# Substitutions in a nanobody designed against a receiver domain

The target is a cyclic-phosphate processing Receiver domain-containing protein from Planctomycetota.

Target sequence: MTSTIVILDDELDRLEAMNAVLSEELSQYKIAMFKNAPDIIAWLQDSISSAALISLDHDLFPQSEAEPDPGTGRDVADFIATQSPVCHVIIHTTNSIAAPGMEMVLNDAGWTNSRVMPFNDLEWVTTWWIREVIDHLK

Starting nanobody: QVQLVESGGALVQPGGSLRLSCAASGFTLGFLLMRWYRQAPGKEREWVAGMSSGGRYISYEDSVKGRFTISRDDARNTVYLQMNSLKPEDTAVYYCNVIRGKQYWGQGTQVTVSS

A model of the two together, with the target as the first chain:
């Protein structure tokens, strides 16, 4: 089985922690990590059927001044909703204004989803986030 | 009273074209998620194409990419599926699916691709 865990986040420390815990706990899964909405959407257009779980931050920032607008996690949720549900979606953002909109568009489209709230250190990745991933893998 | 009515299904030869319509009444389509599904005889209903609220994102199932185009006409409150280069495996009942708090489905329109 070659199912993929798909992650949108632009914070390097978060991505490193997520990769480490997934490699240790869920080494049978491929990991696909993206730092902007256009890149994850392009991957999903071709590969969403192989997604075992999708985890989305909302707020994304350009990696340099020359980089185009990275979009947001809401853009990704809007794209995901155009397709039949295939897996669970975790919303892992601190943005309490944006998260309800992402939940609503996914709920309305029939995609199961849940929220994991990050906090200052990375302990939420190895505690709350990984458990939510494991509980909802297809 | 929310209703979706599909039309435009027909018998057509391989390589032909059809345009399906999904006319909505009882609500405005312009801010709603819209999808097309199809169900071939003896098969489960499968997703074909989708358009996000406002039309910003459009996606297609692999076997129809490049042949089918989803669009909408807000003035007529109607969603379209333009189907070109039709193949026998496209034979199915096509359903419009719209989300407004819950999912709404039309009754379907039959497309048959046969020599």
């Amino acid at each position: 089985m070659t199912s993929t865990i798909v992650i949108l986040d632009d914070e390097l420390d978060r991505l490193e922690a997520m990769n480490a815990v997934l490699s240790e706990e869920l080494s049978q899964y491929k990991i696909a990590m993206f730092k902007n909405a256009p890149d994850i959407i392009a991957w999903l257009q071709d590969s969403i059927s192989s997604a075992a779980l999708i985890s989305l931050d909302h707020d994304l920032f350009p990696q340099s001044e020359a980089e185009p607008d990275p979009g947001t996690g809401r853009d990704v949720a809007d794209f995901i909703a155009t397709q039949s549900p295939v897996c669970h979606v975790i919303i892992h953002t601190t943005n309490s204004i944006a998260a309800p909109g992402m939940e609503m568009v996914l709920n309305d489209a029939g995609w199961t989803n849940s929220r994991v709230m990050p906090f200052n250190d990375l302990e939420w990745v190895t505690t709350w986030w990984i458990r939510e991933v494991i509980d909802h893998l297809k | 009273q929310v209703q979706l009515v599909e039309s435009g299904g027909a018998l057509v030869q391989p390589g032909g074209s059809l345009r399906l319509s999904c006319a909505a009444s009882g609500f405005t389509l312009g801010f709603l998620l819209m999808r097309w599904y199809r169900q071939a005889p003896g098969k489960e209903r499968e997703w074909v194409a989708g358009m996000s609220s406002g039309g910003r994102y459009i996606s297609y199932e692999d076997s129809v990419k490049g042949r089918f185009t989803i669009s909408r006409d807000d003035a007529r409150n109607t969603v379209y599926l333009q189907m070109n280069s039709l193949k026998p495996e496209d034979t199915a009942v096509y359903y419009c699916n719209v989300i407004r708090g819950k999912q709404y489905w039309g009754q379907g329109t039959q497309v048959t691709v046969s020599s």

Nothing here is measured: every structure and every effect on binding is a computed prediction.

## 1. G50N/I99L/G101Y

In the binder's CDR3, I99 rests against target D108 and G101 grazes it, while G50 in CDR2 just reaches target T82. This mutant is predicted to underperform the parent, here the starting design, by a wide margin and is dropped. No reliable complex emerges. Both glycines acquire side chains, so crowding is plausible, though I99L may also contribute.

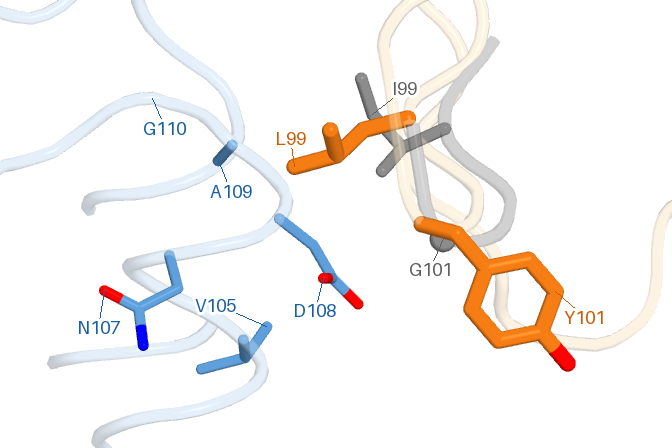
G101Y and I99L on the parent's pose near target D108 and A109, with old side chains gray, new ones orange and target residues blue. Each close-up shows one of several predicted models, with close polar atoms joined by dashes; the text goes by what most predictions agree on, which may be fewer bonds.

## 2. S59R/I99V

S59 in CDR2 sits against target F79 and Q83 and hydrogen-bonds to T82; binder I99 contacts target D108. Predicted affinity worsens sharply, and the parent stays. The binder cannot be placed with confidence. Arginine may be too long for the serine's niche, but its effect cannot be separated from the shortening at 99.

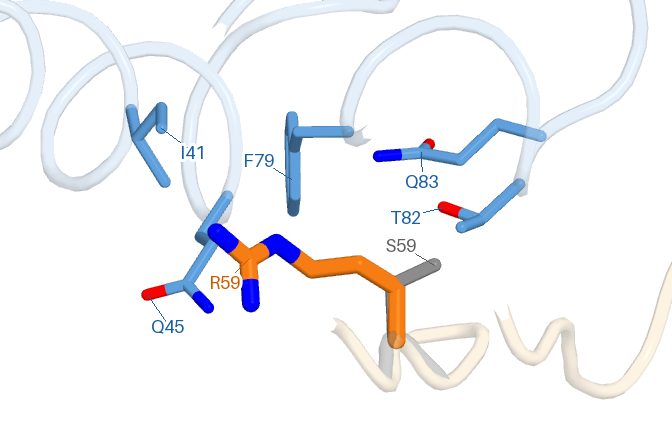
S59R on the parent's pose, with target F79, T82 and Q83.

## 3. L33F/Q103D

L33 in CDR1 lies on target A81, T82 and A109, and Q103 in CDR3 skims target D108, A109 and G110. For this mutant, the modelled interface binds far worse, so neither substitution is kept. With no trustworthy pose, we can only suspect that the ring fits poorly or that target D108 repels the new aspartate.

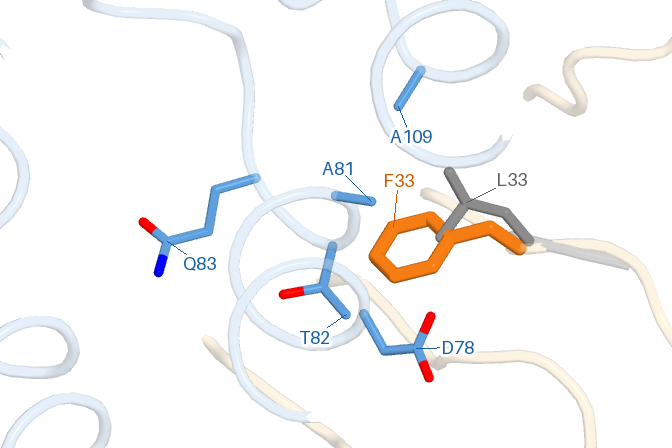
L33F on the parent's pose, beside target A81, T82 and A109.

## 4. S59T/Q103T

Binder S59, the hydrogen-bond partner of target T82, gains a methyl group, and Q103, at the fringe of target D108 to G110, is shortened. The mutant is expected to show roughly the same affinity as the parent, which is retained.

T59 keeps the serine's contacts and adds packing against target T82. T103 has no persistent contact, and binder I99 now reaches target A109. Threonine is probably tolerated at 59 because it preserves a hydroxyl on a short side chain.

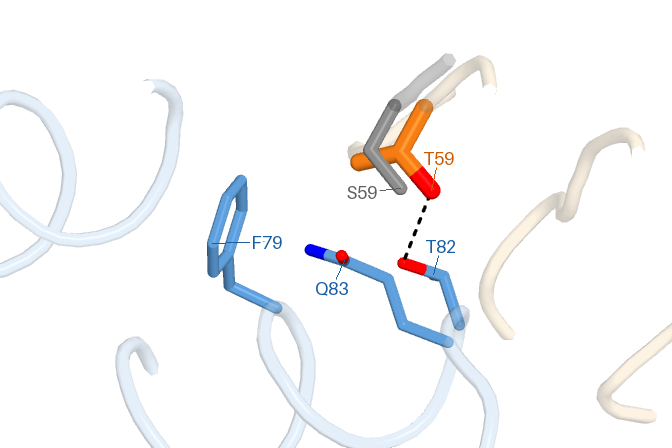
S59T among target F79, T82 and Q83.

## 5. S52D/R56G/G101I

In CDR2, S52 leans on target D78 and R56 forms a salt bridge with target D75; binder G101 brushes target D108. Swapping these in is predicted to leave a much weaker binder, and the parent stands. The pose is uncertain, but electrostatics offers a reason: CDR2 loses a positive charge and gains a negative one opposite two aspartates.

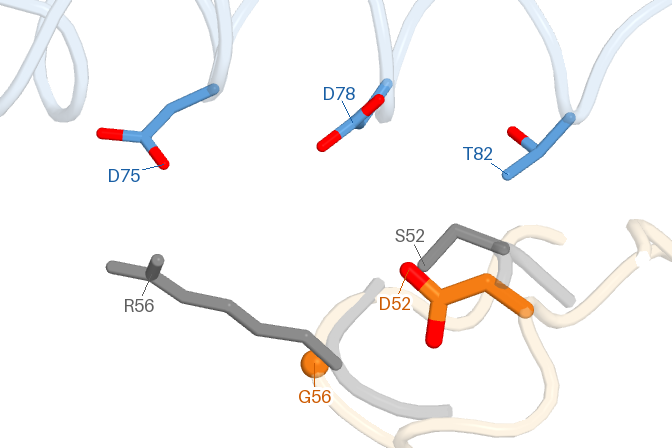
S52D and R56G on the parent's pose, facing target D75 and D78.

## 6. L33I/G50N

Binder L33 contacts target A81, T82 and A109, and binder G50 lightly touches the same T82. The computed outcome is a large loss of binding, so the mutant is discarded. It has no dependable pose. G50N also appears in mutant 1, which suggests little room at 50, although isoleucine's branching at 33 could matter too.

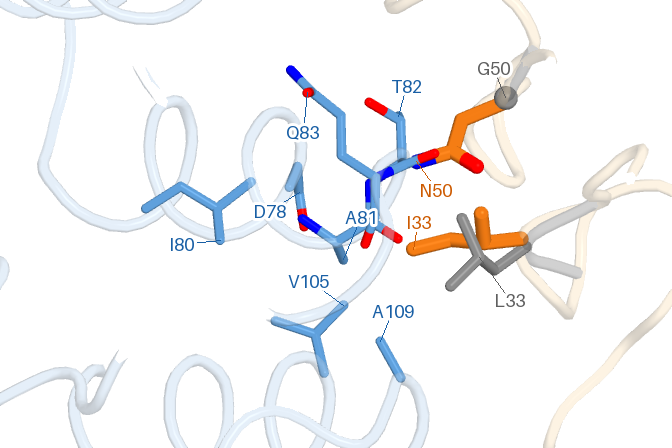
L33I and G50N on the parent's pose, near target A81, T82 and A109.

## 7. R56Y/I99R/Q103K

Binder R56 pairs with target D75, while binder I99 and, more loosely, Q103 meet target D108. In the prediction this mutant falls far short of the parent, which is kept. No clear binding mode appears. Positive charges near D108 look attractive on paper, but any benefit may be outweighed by losing the salt bridge and the isoleucine's packing.

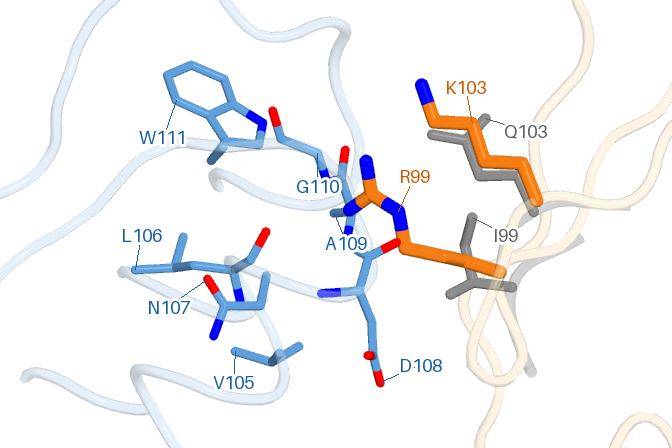
I99R and Q103K on the parent's pose, around target D108, A109 and G110.

## 8. R35N/M51G

R35 in CDR1 lies against target T82 and hydrogen-bonds to the backbone of Q83 and A109. M51 in CDR2 hardly reaches target T82. Modelled affinity drops steeply, and the parent carries on. The complex is poorly defined. Asparagine is probably too short to bridge both backbone sites, and glycine at 51 may loosen CDR2.

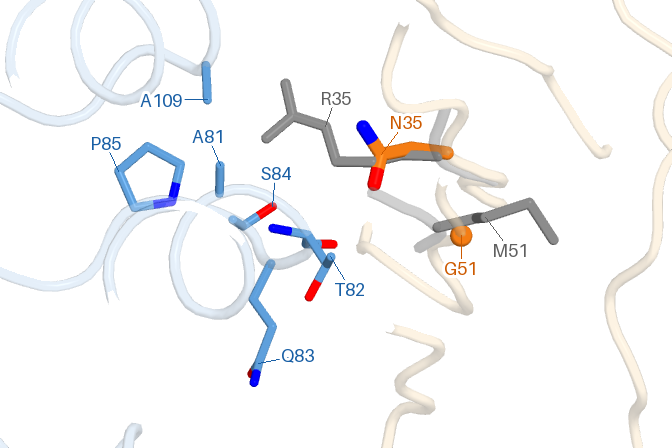
R35N and M51G on the parent's pose, with target T82, Q83 and A109.

## 9. R56H/S59Q

These substitutions replace the binder's salt-bridge partner for target D75 and its hydrogen-bond partner for target T82. The interface is predicted to bind much worse, and the mutant is set aside. There is no firm geometry to inspect, but a mostly neutral histidine would likely pair poorly with aspartate, and glutamine may overfill the space at 59.

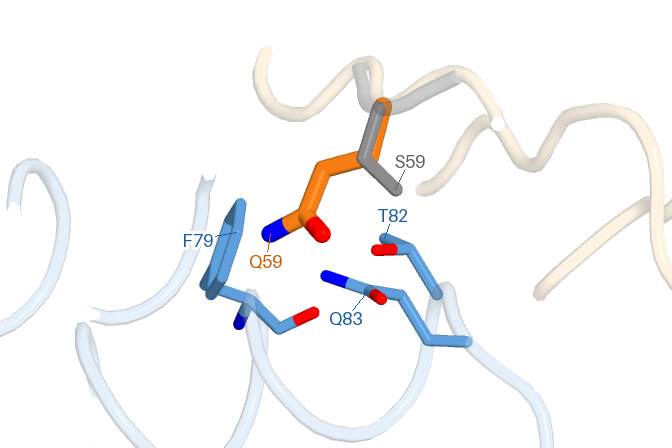
S59Q on the parent's pose, against target F79, T82 and Q83.

## 10. R56N/Y57P

Y57 in CDR2 spreads over target I41, D75, D78 and F79 and hydrogen-bonds to D75, which binder R56 also engages. The mutant is expected to lose a great deal of affinity and is not adopted. Its placement is unreliable. Proline removes the aromatic surface and restricts the backbone, which presumably compounds the lost charge at 56.

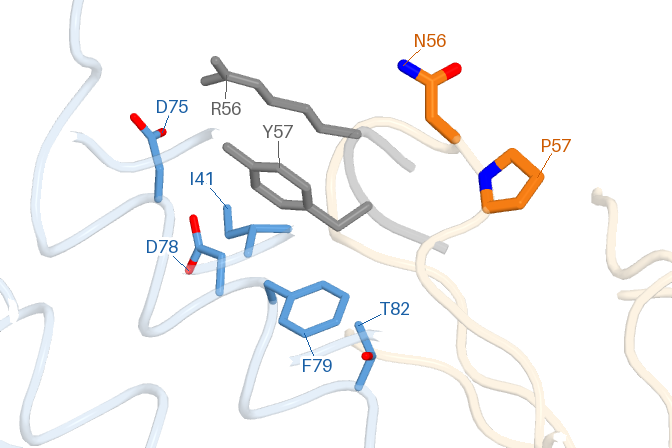
Y57P and R56N on the parent's pose, by target I41, D75, D78 and F79.

## 11. R35Y/R56S

Two binder arginines are replaced: R35, which holds the target backbone at Q83 and A109, and R56, which pairs with target D75. The exchange leaves a far weaker predicted binder, so the parent remains. No convincing pose is found. Neither tyrosine nor serine seems likely to reproduce arginine's combination of reach, charge and hydrogen-bond donors.

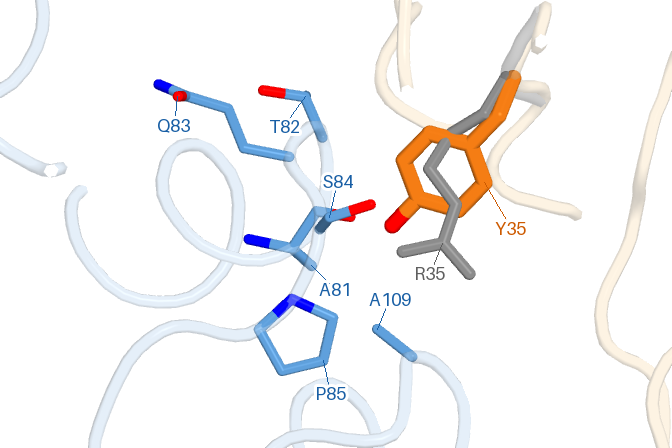
R35Y on the parent's pose, near target T82, Q83 and A109.

## 12. S53K/Y57F

S53 in CDR2 has no lasting target contact, whereas Y57 covers target I41, D75, D78 and F79 and hydrogen-bonds to D75. The outcome is a predicted gain in binding, and this mutant becomes the parent.

F57 keeps the packing without the hydrogen bond, suggesting that the ring is what matters, and binder I99 picks up target A109. K53 sits near target R74, a like charge that would ordinarily be unfavorable. The contacts do not settle which substitution brings the gain.

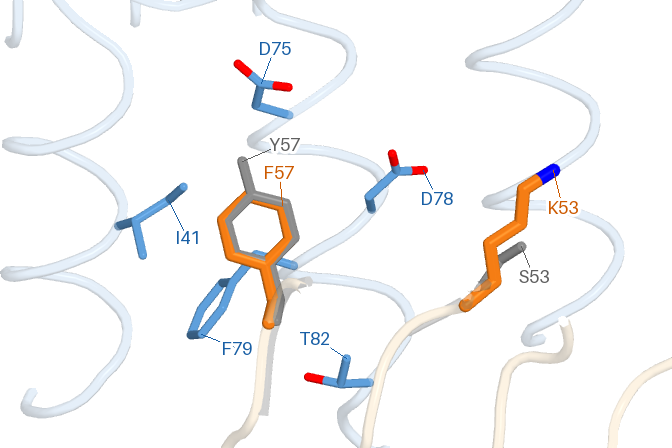
Y57F and S53K with target I41, D75, D78 and F79.

## 13. G30S/L32A

Neither G30 nor L32, both in CDR1, touches the target consistently. The mutant is computed to outperform the parent and replaces it. S30 and A32 make no steady contact either, but binder R35 gains a hydrogen bond to the backbone of target A81 and stops packing against T82. An indirect adjustment of CDR1 is a possible explanation.

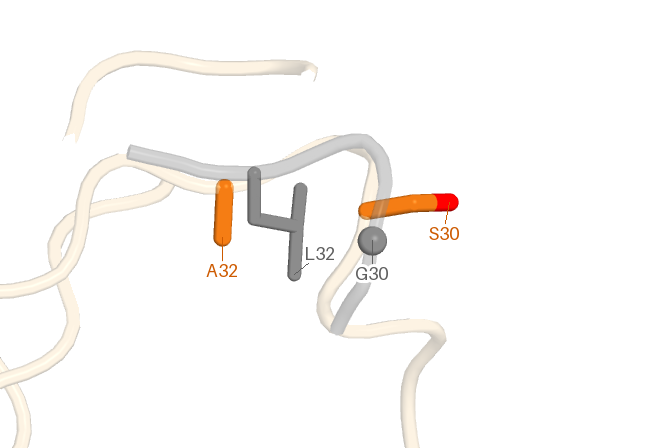
G30S and L32A, with no target residue near enough to draw.

## 14. F31D/L33V/K102R

Binder L33 rests on target A81, T82 and A109, while F31 in CDR1 and K102 in CDR3 have no regular target partner. Predicted affinity improves, and all three substitutions pass into the new parent.

V33 only grazes target A81 and T82, and D31 and R102 remain unengaged. Binder R35 now packs against target T82 and Q83. The smaller valine may let R35 settle, though no mutant isolates that effect.

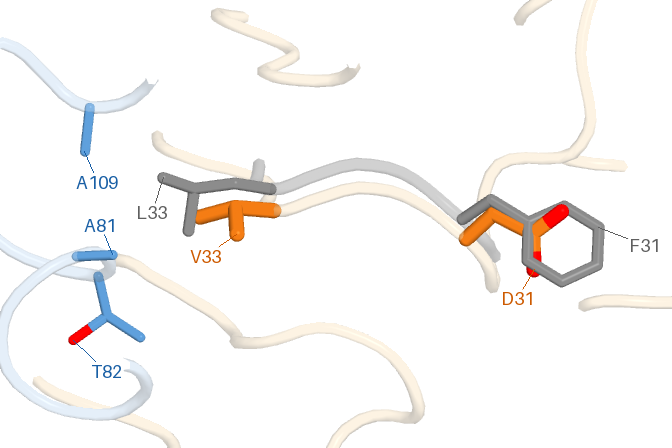
L33V and F31D with target A81, T82 and A109.

## 15. S52K/R56D

In this parent, S52 only skims target D78 and T82, and R56 still pairs with target D75. The mutant's interface binds far worse in the prediction, and the parent is unchanged. The pose is unresolved. Aspartate at 56 probably turns attraction into repulsion, and lysine may be too large for position 52.

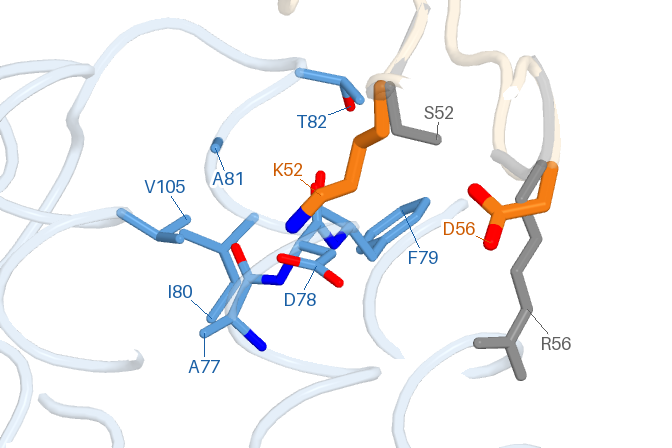
S52K and R56D on the parent's pose, along target D78, A81 and T82.

## 16. G50P/S59V

Binder G50 brushes target T82, and binder S59 hydrogen-bonds to it while contacting target F79 and Q83. A large loss of affinity is expected relative to the parent, which stays. The binder finds no well-defined position. Valine resembles the tolerated threonine but lacks its hydroxyl, so the hydrogen bond may matter; equally, proline could distort the backbone at 50.

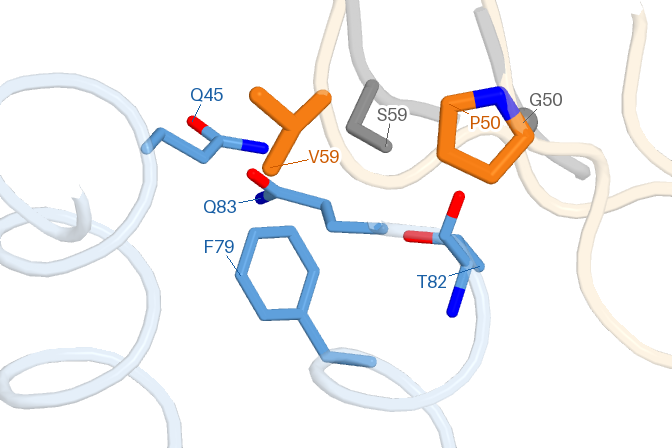
S59V and G50P on the parent's pose, beside target F79, T82 and Q83.

## 17. S52R/F57L/G101T

Binder F57 lies across target I41, D75, D78 and F79. Binder S52 makes glancing contact with target D78 and T82, as G101 does with target D108. Introducing these substitutions gives a much weaker binder in the model, and none is kept. No pose is dependable. Leucine may cover the patch less well than a ring, and the larger residues at 52 and 101 may crowd the interface.

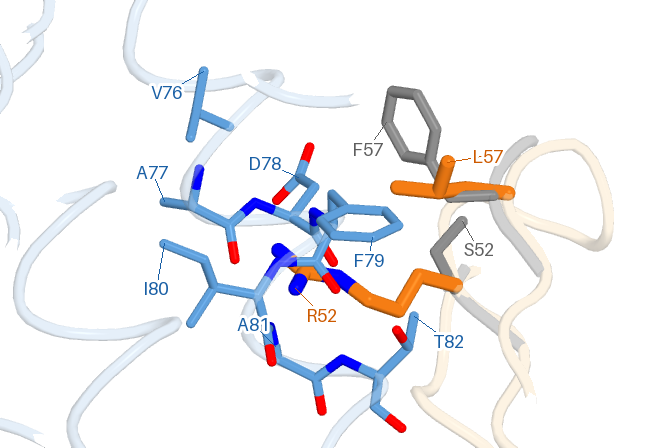
S52R and F57L on the parent's pose, near target D78, F79 and T82.

## The best design and what the target favors

Mutant 14 is the best design, predicted to bind far better than the start, with a confidently modelled interface. It carries G30S/F31D/L32A/L33V/S53K/Y57F/K102R.

Final sequence: QVQLVESGGALVQPGGSLRLSCAASGFTLSDAVMRWYRQAPGKEREWVAGMSKGGRFISYEDSVKGRFTISRDDARNTVYLQMNSLKPEDTAVYYCNVIRGRQYWGQGTQVTVSS

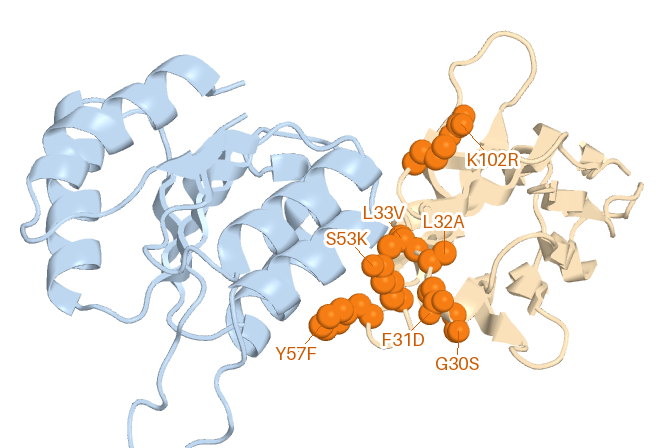
The final complex, target pale blue and binder pale orange, with side chains that differ from the start as orange spheres.

The predictions favor a binder that grips the target helix from D75 to T82 and the loop after it. In CDR2, that means arginine at 56 for target D75, an aromatic ring at 57 over target I41 and F79, and a small hydroxyl side chain at 59 for target T82. Binder R35 bridges the target backbone at Q83 and A109, and hydrophobic I99 covers target D108 and A109. The framework, never varied, contributes Y37 and W47 around target T82 to S84, and K65 at the backbone of target Q45.

Since substitutions always come in groups, rules for single positions remain inferences. The predicted gains preserve this core and alter its surroundings, including smaller side chains at binder positions 32 and 33. The predictions argue against replacing binder R35 or R56, removing the ring at 57, putting acidic residues opposite the target's aspartates, or adding much bulk at binder positions 50, 52, 59 and 101.